# Mutating a minibinder against a DUF35 domain-containing protein

The target, a DUF35 domain-containing protein from Actinomycetota (possibly a single domain of it): MPIPIVNYLALDPQPHLVAQQCTACKAKVFGRHNACPNCFALDFTEVDVPTTGVLKTFTIVHHDAKGVPVPYCAAVIDCGGMTVMGNIIGVDPDPEIITRGMEVQLKTYSLGNDAEGVEAIGFGFEPV

The starting minibinder, 64 residues long: SEREELIEKHLDEIREQVRRQPGLPREDLREDAELHVRIVYEQNFEGDEEAEREMMREAEEIVN

Here is the predicted structure of the unmutated complex.
Amino acid sequence: MPIPIVNYLALDPQPHLVAQQCTACKAKVFGRHNACPNCFALDFTEVDVPTTGVLKTFTIVHHDAKGVPVPYCAAVIDCGGMTVMGNIIGVDPDPEIITRGMEVQLKTYSLGNDAEGVEAIGFGFEPV
Amino acid sequence: SEREELIEKHLDEIREQVRRQPGLPREDLREDAELHVRIVYEQNFEGDEEAEREMMREAEEIVN
Repeated sequence: MPIPIVNYLALDPQPHLVAQQCTACKAKVFGRHNACPNCFALDFTEVDVPTTGVLKTFTIVHHDAKGVPVPYCAAVIDCGGMTVMGNIIGVDPDPEIITRGMEVQLKTYSLGNDAEGVEAIGFGFEPV
Repeated sequence: SEREELIEKHLDEIREQVRRQPGLPREDLREDAELHVRIVYEQNFEGDEEAEREMMREAEEIVN
């Protein structure tokens, strides 16, 4: 059974991200929190994050740790008012192709199998 | 050193991105440069807060 690389990536019924929304101040965060980081209230609800968004900020990285494929485009995406970090995928990491303000959509991909044969699933954002 | 060489490679990448986009507003260039520093810090220099401050300071100089 494939597992998502982060606990806020849900694979069913279709791949999407899940935020935790504070019931008091309405702040949205990814991942489990014992208390709201904004107002310290204790109760959260789950909300689905839109799978499309607008590219706000990006950079193309040409050097990284050994074994990390370069170049790649790291990006900040505005998904319905929530900020999400992820790489731009599905196109060459080229500033002539990737433009601020373009519409992108969440896509998942395999990160391969661990030593136990369990497939890990990551995500990125592909131009629409 | 390898540390200093990697920092300079990334600062050069930021310089080239700024040079290539002369019509982009400075705030947009700053945000892109800060993202670059953040990604590089997290992947290559995590725990080395002086490297992050140095790269952030230099990135600001490049954008201005």

The site combines target strands, including K56 to V61, Y72, A74 to V76 and M85, with loop residues H62 to A65, P95 and R100. From the binder's first helix, K9, H10 and E13 gather around target H63, while Q17 meets target T59 and I60. The second helix lays L35, H36 and I39 against the strands. At one end of this helix, D28 and D32 pair with target R100; at the other, Q43 and N44 reach target D64.

All structures here are predicted, and every outcome is computed from them rather than measured. Each candidate is compared with the reference, the best design so far, which is initially the starting sequence. Mutations are always in the binder.

## L35I

Q: What happens when leucine 35 in the second helix becomes its isomer, isoleucine?

A: L35I is predicted to be severely damaging. L35 nestles against target T57, F58, T59, A75 and V76, whereas the candidate has no reliable placement on the target. Isoleucine is also hydrophobic but branches nearer the backbone, which may spoil the fit or the helix.

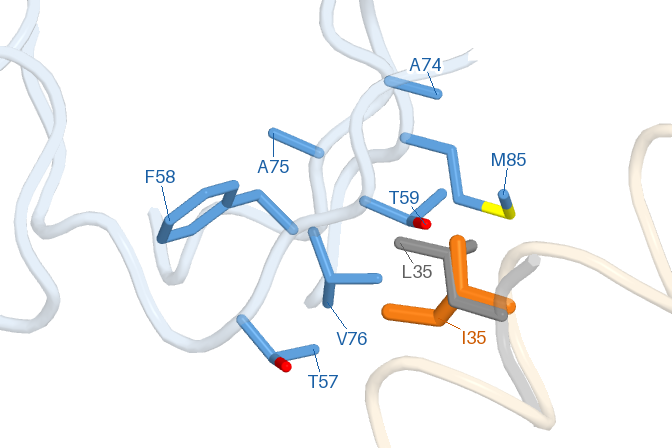
L35I beside target T57 to T59, A74 to V76 and M85, with the old side chain gray, the new one orange and target residues blue. Dashes in these pictures mark polar contacts in a single prediction; the text goes by what most predictions agree on, which may be fewer bonds.

## Q17K and E31L

Q: How does lysine in the first helix fare alongside leucine in the second?

A: This candidate is expected to be a weaker binder. K17 preserves glutamine's hydrogen bonds to target T59 and the I60 backbone. L31 only grazes target T57, where glutamate makes a hydrogen bond. That loss could explain the result, although the mutations are not tested apart.

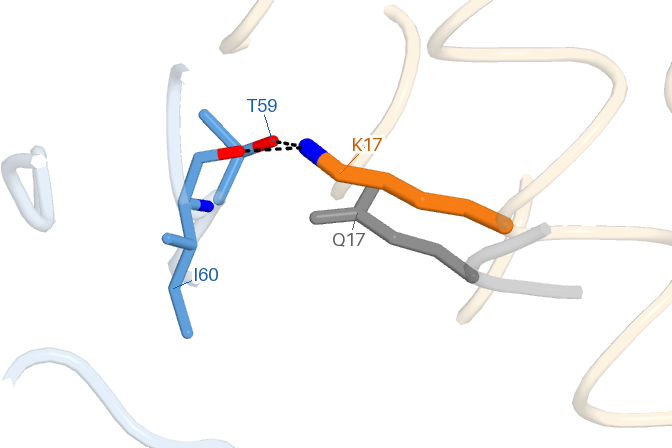
Q17K with target T59 and I60.

## E31D and L35V

Q: What follows from shortening two second-helix side chains while preserving their chemical character?

A: The pair is predicted to destabilize the complex greatly. No dependable bound structure emerges. Aspartate may fall short of target T57, and valine may underfill leucine's place on the strands; either could be responsible.

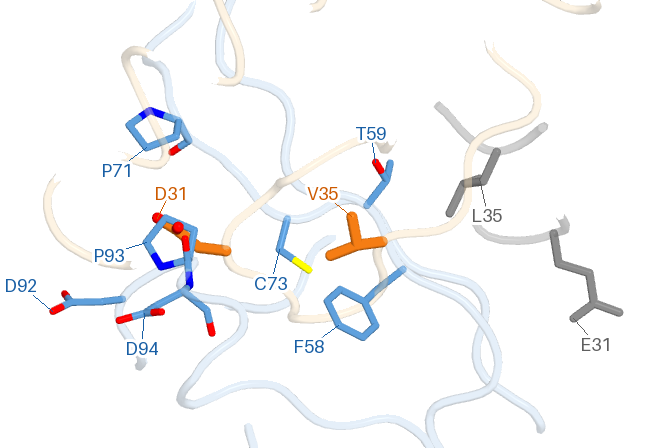
L35V and E31D overlaid on the reference pose, with target residues including F58, T59, P71 and C73.

## E13L

Q: Can leucine stand in for glutamate 13 in the first helix?

A: A much weaker binder is expected. E13 hydrogen-bonds to the backbone of target H62 and H63 and to the H63 side chain, while resting against H62. Leucine's side chain cannot make those bonds, a plausible reason why this candidate cannot be positioned with confidence.

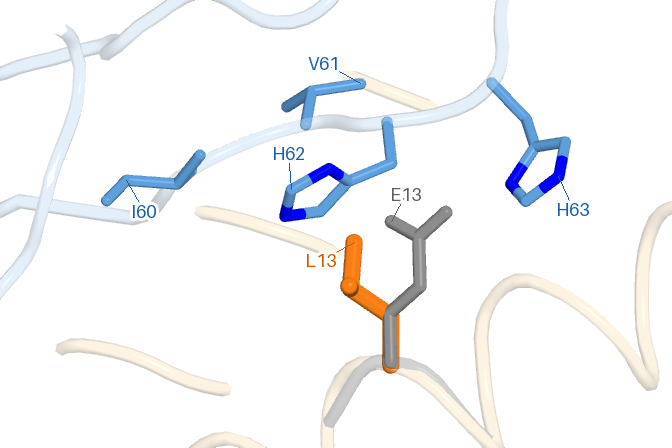
E13L superimposed on the reference pose beside target I60 to H63.

## L35S

Q: What does a small, polar serine do at position 35?

A: It is predicted to be highly damaging. The binding arrangement becomes uncertain, probably because serine cannot cover the target surface around F58, A75 and V76. Together with the isoleucine result, this suggests that leucine's shape matters as well as its hydrophobicity.

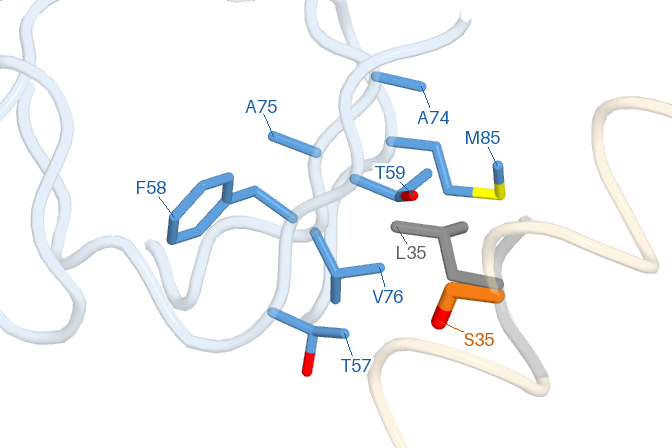
L35S laid over the reference pose, with target T57 to T59, A74 to V76 and M85.

## E13M and D32A

Q: What if each helix trades an acidic residue for a nonpolar one?

A: The combination is predicted to be tolerated, with no clear gain, so the reference stays. M13 lies against target H62 and H63 without glutamate's hydrogen bonds. A32 gives up aspartate's bond to the target F58 backbone and its salt bridge with R100, but bonds to T57 through its own backbone. Binder E31 also loses its bond to target T57, and binder Q43 and N44 lose contacts with target D64. The new interactions may offset these losses.

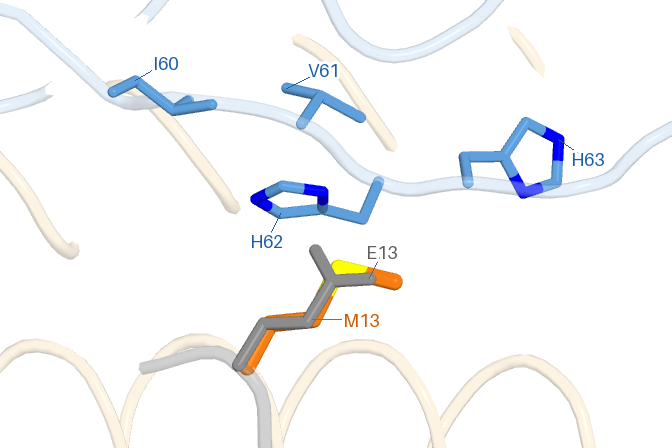
E13M next to target I60 to H63.

## E13K and E31H

Q: How does the design respond when these glutamates become lysine and histidine?

A: The mutations are predicted to destabilize the complex severely. There is no trustworthy pose to inspect. Lysine reverses the charge at position 13 and cannot accept hydrogen bonds from target H62 and H63, while H31 may disturb the bond to target T57. Their separate effects are unknown.

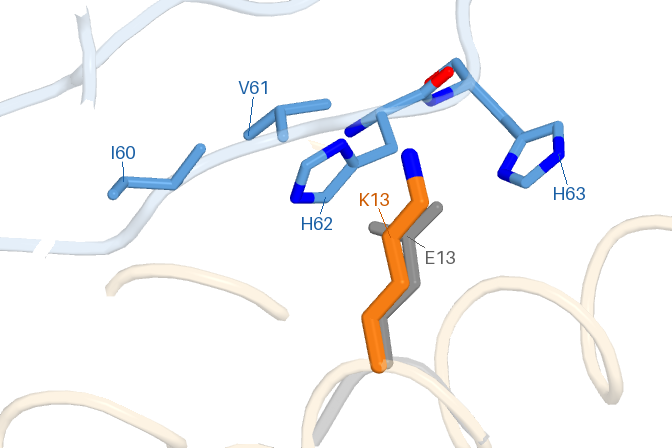
E13K placed on the reference pose near target I60 to H63.

## E13Q and I39L

Q: What comes of one conservative mutation in each helix?

A: The result is expected to be a weaker binder. Q13 retains the bonds to the target H62 and H63 backbone but loses the one to the H63 side chain. L39, like isoleucine, contacts target Y72 and A74. Nearby, binder H10 shifts its packing from target H63 to D64, while binder H36 and Q43 lose packing against target V61 and D64, respectively. The cost may be spread across these changes.

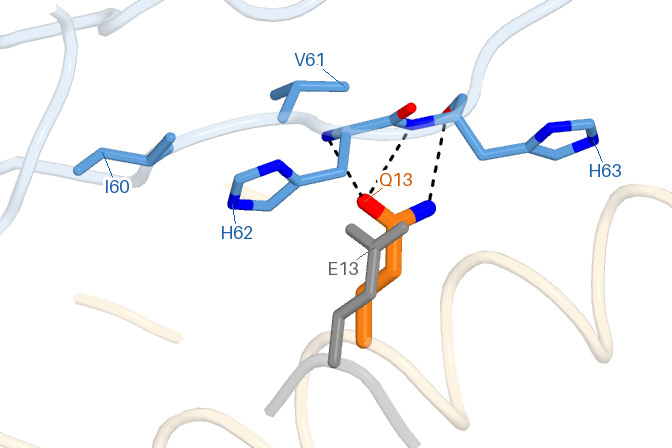
E13Q alongside target I60 to H63.

## H10T and Q17W

Q: How do a smaller residue at 10 and a larger one at 17 affect the design?

A: Together they are predicted to be very damaging. In the reference, H10 rests on target H63 and bonds to its backbone, while Q17 bonds to target T59 and I60. The candidate has no convincing bound arrangement. Threonine's short reach or tryptophan's bulk might unseat the first helix.

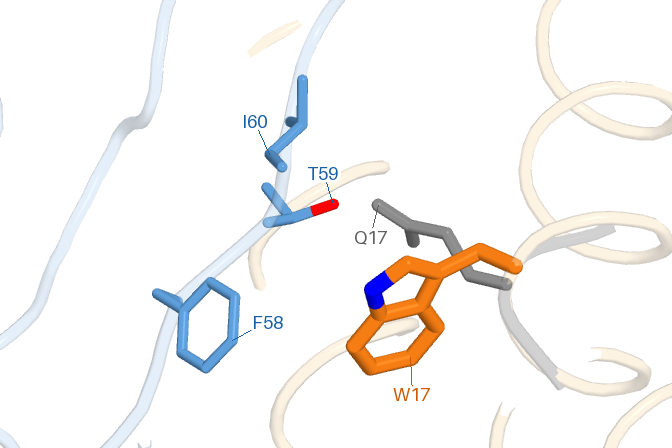
Q17W overlaid on the reference pose with target F58, T59 and I60.

## R38K

Q: Does it matter which positive side chain occupies position 38 in the second helix?

A: Lysine is predicted to be tolerated, performing about like the reference without replacing it. Arginine leans on target M85, whereas lysine makes no lasting target contact. The M85 contact therefore seems to contribute little.

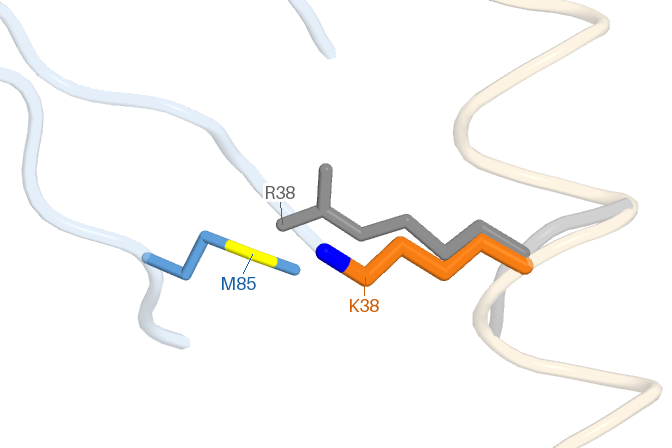
R38K with target M85.

## H36K and G47D

Q: What is the effect of lysine in the second helix combined with aspartate in a loop?

A: This pair is predicted to destabilize the complex. K36 maintains histidine's hydrogen bond and packing with target T59 and adds a bond to the I60 backbone, but no longer covers V61. Binder I39 and Q43 also lose packing against target Y72 and D64, respectively. Histidine's ring may fit better, although G47D could affect the fold even with no steady target contact before or after.

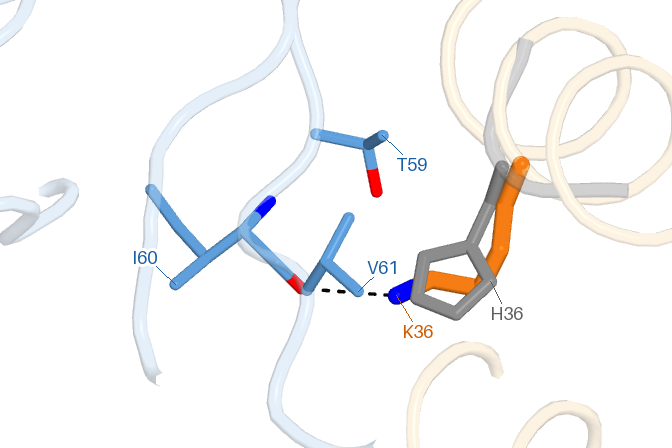
H36K beside target T59, I60 and V61.

## E13S and D28Y

Q: What happens with serine at 13 and tyrosine near the start of the second helix?

A: Weaker binding is expected. S13 only brushes target H63, forfeiting glutamate's hydrogen bonds, and binder H10 loses its bond to that residue's backbone. Y28 still lies against target R100 but lacks the charge for aspartate's salt bridge. Either region could account for the decline.

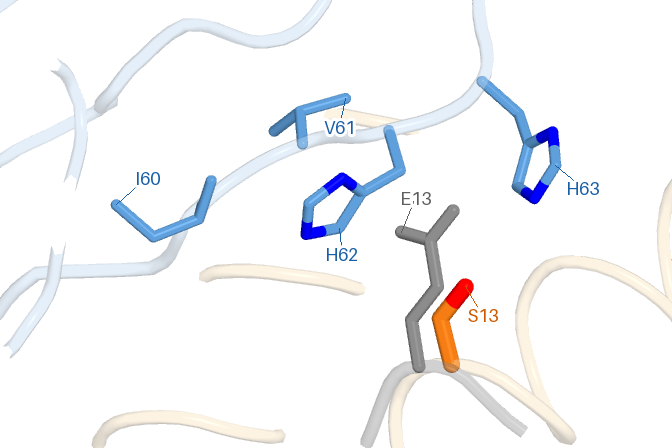
E13S with target I60 to H63.

## Q17M

Q: How does nonpolar methionine compare with glutamine at position 17?

A: Q17M is predicted to leave the stability of the complex about unchanged, and it is not carried forward. The bonds to target T59 and I60 disappear, and M17 finds no steady partner, while binder L24 gains contact with target R100. Glutamine's bonds appear dispensable here, though other replacements need not fit.

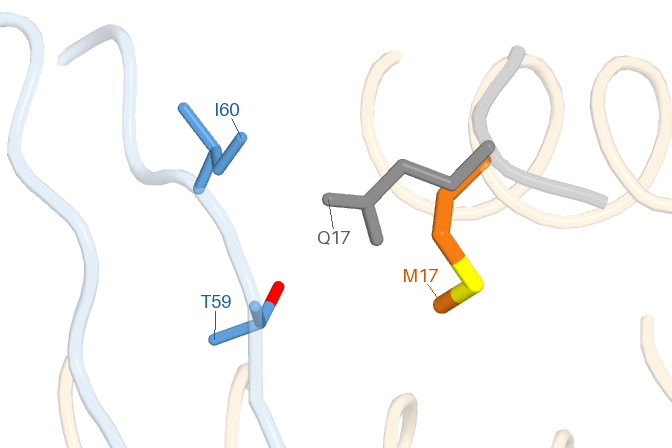
Q17M near target T59 and I60.

## E13D and I39M

Q: What results from a shorter acid at 13 and a more flexible hydrophobic residue at 39?

A: The combination is predicted to be damaging. D13 reproduces glutamate's hydrogen bonds with target H62 and H63. M39 keeps target A74 but loses Y72, and binder Q43 slips off target D64. Binder L6 gains packing with target D64, and binder Q17 a bond to the target F58 backbone. These mixed changes offer no clear explanation.

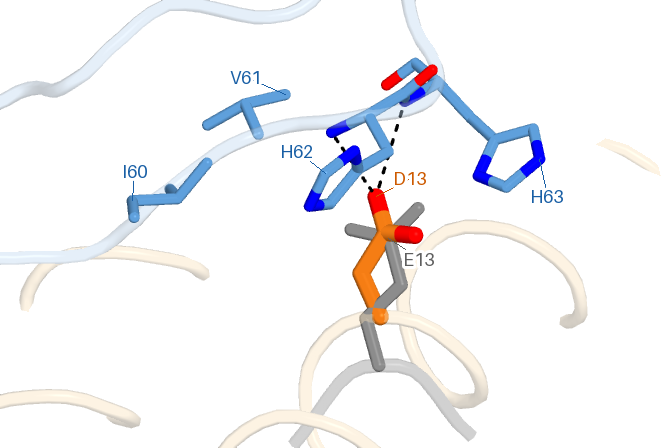
E13D beside target I60 to H63.

## N44E

Q: What does a negative charge do at the end of the second helix?

A: N44E is predicted to stabilize the complex, and this candidate becomes the reference. N44 hydrogen-bonds to target D64 and the A65 backbone; E44 loses those bonds and sits near the similarly charged D64, which would ordinarily repel it. Binder D32 gains packing against target F58, while binder I39 and Q43 lose theirs against target Y72 and D64. The contacts do not readily explain the improvement.

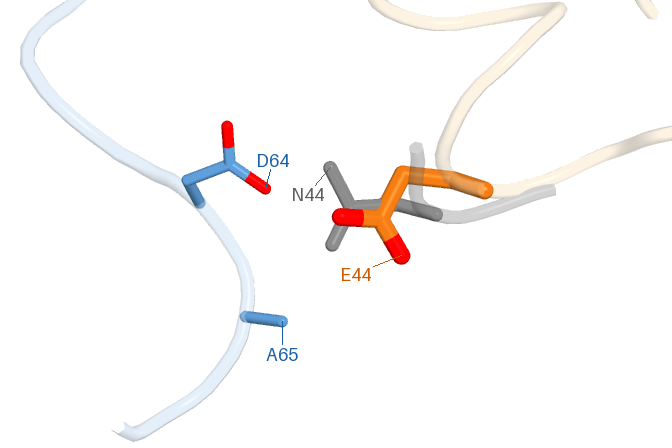
N44E with target D64 and A65.

## L6I and E31Y

Q: With E44 in place, how do isoleucine in the first helix and tyrosine in the second fare?

A: This candidate is expected to be a far weaker binder. In the reference, L6 merely skims target H63, and E31 has only glancing contact with target K56, T57 and R100. Yet the candidate cannot be placed reliably. Such light contacts leave the cause open; crowding or altered helix packing is possible.

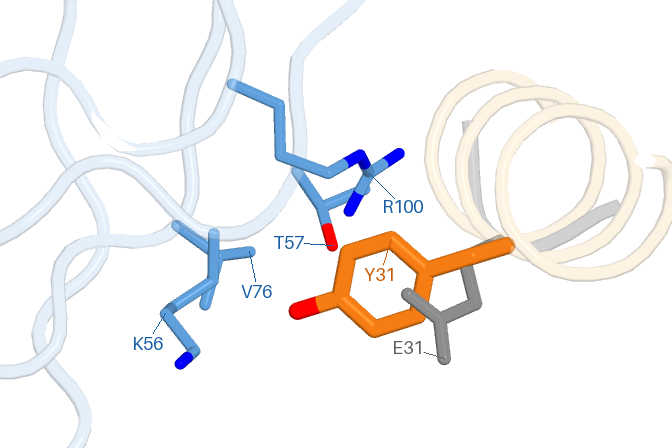
E31Y superimposed on the reference pose with target K56, T57, V76 and R100.

## Q21H and E31D

Q: What about histidine in the loop between the first two helices, paired with aspartate at 31?

A: These mutations are predicted to be strongly damaging. Q21 hardly reaches target P95, and E31 sits lightly by target K56, T57 and R100, but changing both leaves no credible pose. Every candidate altering E31 fares worse, which casts suspicion on that position, although each carries a second mutation.

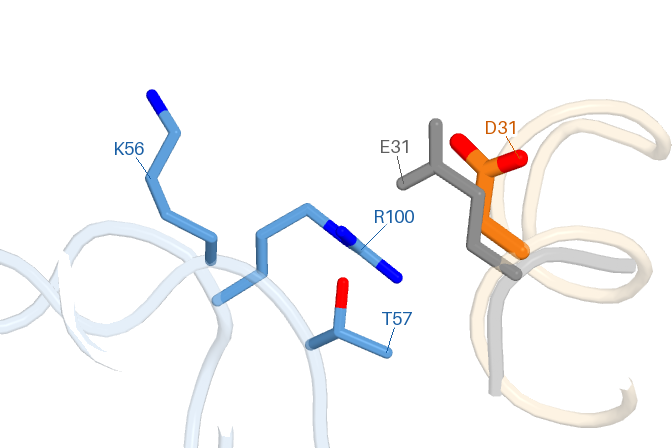
E31D laid onto the reference pose beside target K56, T57 and R100.

## L24Y and Q43H

Q: What follows from adding aromatic rings at loop position 24 and second-helix position 43?

A: The pair is predicted to be advantageous, and both mutations join N44E in the reference. Y24 settles against target R100, where leucine has no steady contact. Q43 only grazes target D64 and Y72, whereas H43 packs against D64 and hydrogen-bonds to it. Binder E44 also gains packing there, though binder H10 loses its bond to the target H63 backbone. Either ring could help: tyrosine offers arginine a broad face, and histidine can donate a hydrogen bond to a carboxylate.

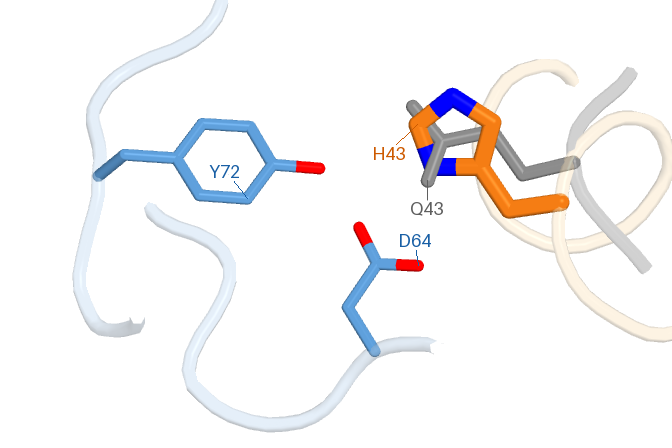
Q43H with target D64 and Y72.

## Y24L and D32A

Q: What happens when position 24 returns to leucine and aspartate 32 becomes alanine?

A: A stronger binder is expected, and this candidate becomes the reference. L24 keeps only a trace of tyrosine's contact with target R100. A32 exchanges aspartate's interactions with target F58 and R100 for a hydrogen bond from its own backbone to T57. Binder D28 loses its salt bridge with target R100, and binder E31 a bond to target T57. Alanine may favor the helix, allow a closer approach or avoid burying a charge, but its effect is not separated from the reversion.

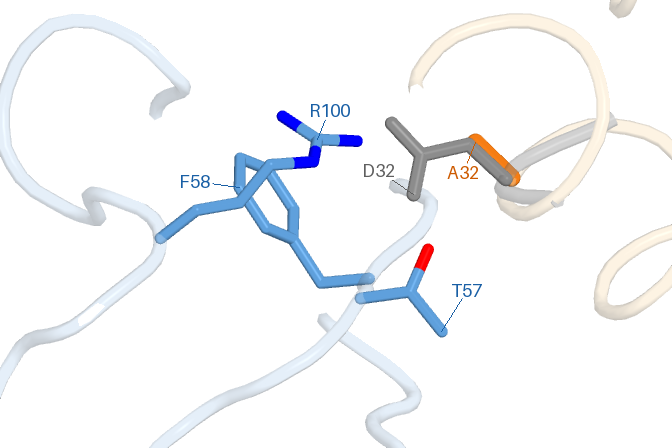
D32A beside target T57, F58 and R100.

## The resulting design

The best design overall carries D32A, Q43H and N44E. It is expected to be a much stronger binder than the starting design, and its interface is predicted with confidence.

Its sequence: SEREELIEKHLDEIREQVRRQPGLPREDLREAAELHVRIVYEHEFEGDEEAEREMMREAEEIVN

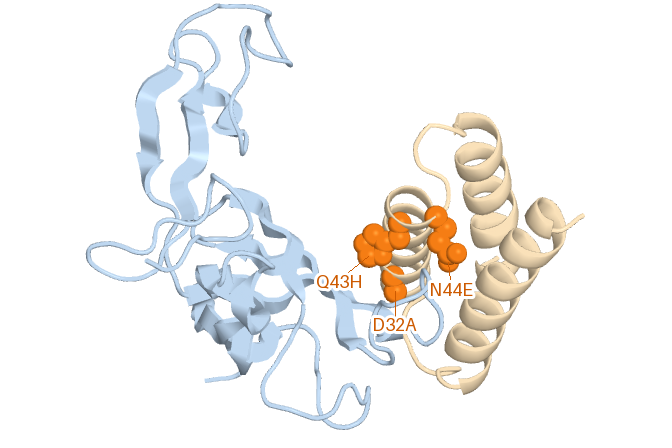
The whole final complex, with the target pale blue, the binder pale orange and side chains that differ from the start as orange spheres.

## What this target wants from a binder

The predictions favor two anchors, each supported by single mutations. Binder position 35 calls for leucine against target T57, F58, T59, A75 and V76; even isoleucine is predicted to be severely damaging. Position 13 favors glutamate, which hydrogen-bonds to target H62 and H63. Methionine is tolerated there alongside D32A, so those bonds are not an absolute requirement.

Around these anchors, the favored design keeps H36 over target T59 and V61, hydrophobic I39 on target A74, and K9 and H10 against target H63. It places a small alanine at 32 beside target T57, a hydrogen-bonding histidine at 43 against target D64, and glutamate at 44 by target A65. Of these three mutations, only N44E is shown to help alone, for unclear reasons. Salt bridges to target R100 appear unnecessary, and Q17M and R38K suggest some freedom at those positions.

The predictions argue against isoleucine or serine at 35 and leucine at 13. On the less direct evidence of paired mutations, they also discourage valine at 35, lysine or shorter side chains at 13, tryptophan at 17, and replacing E31, H36 or I39.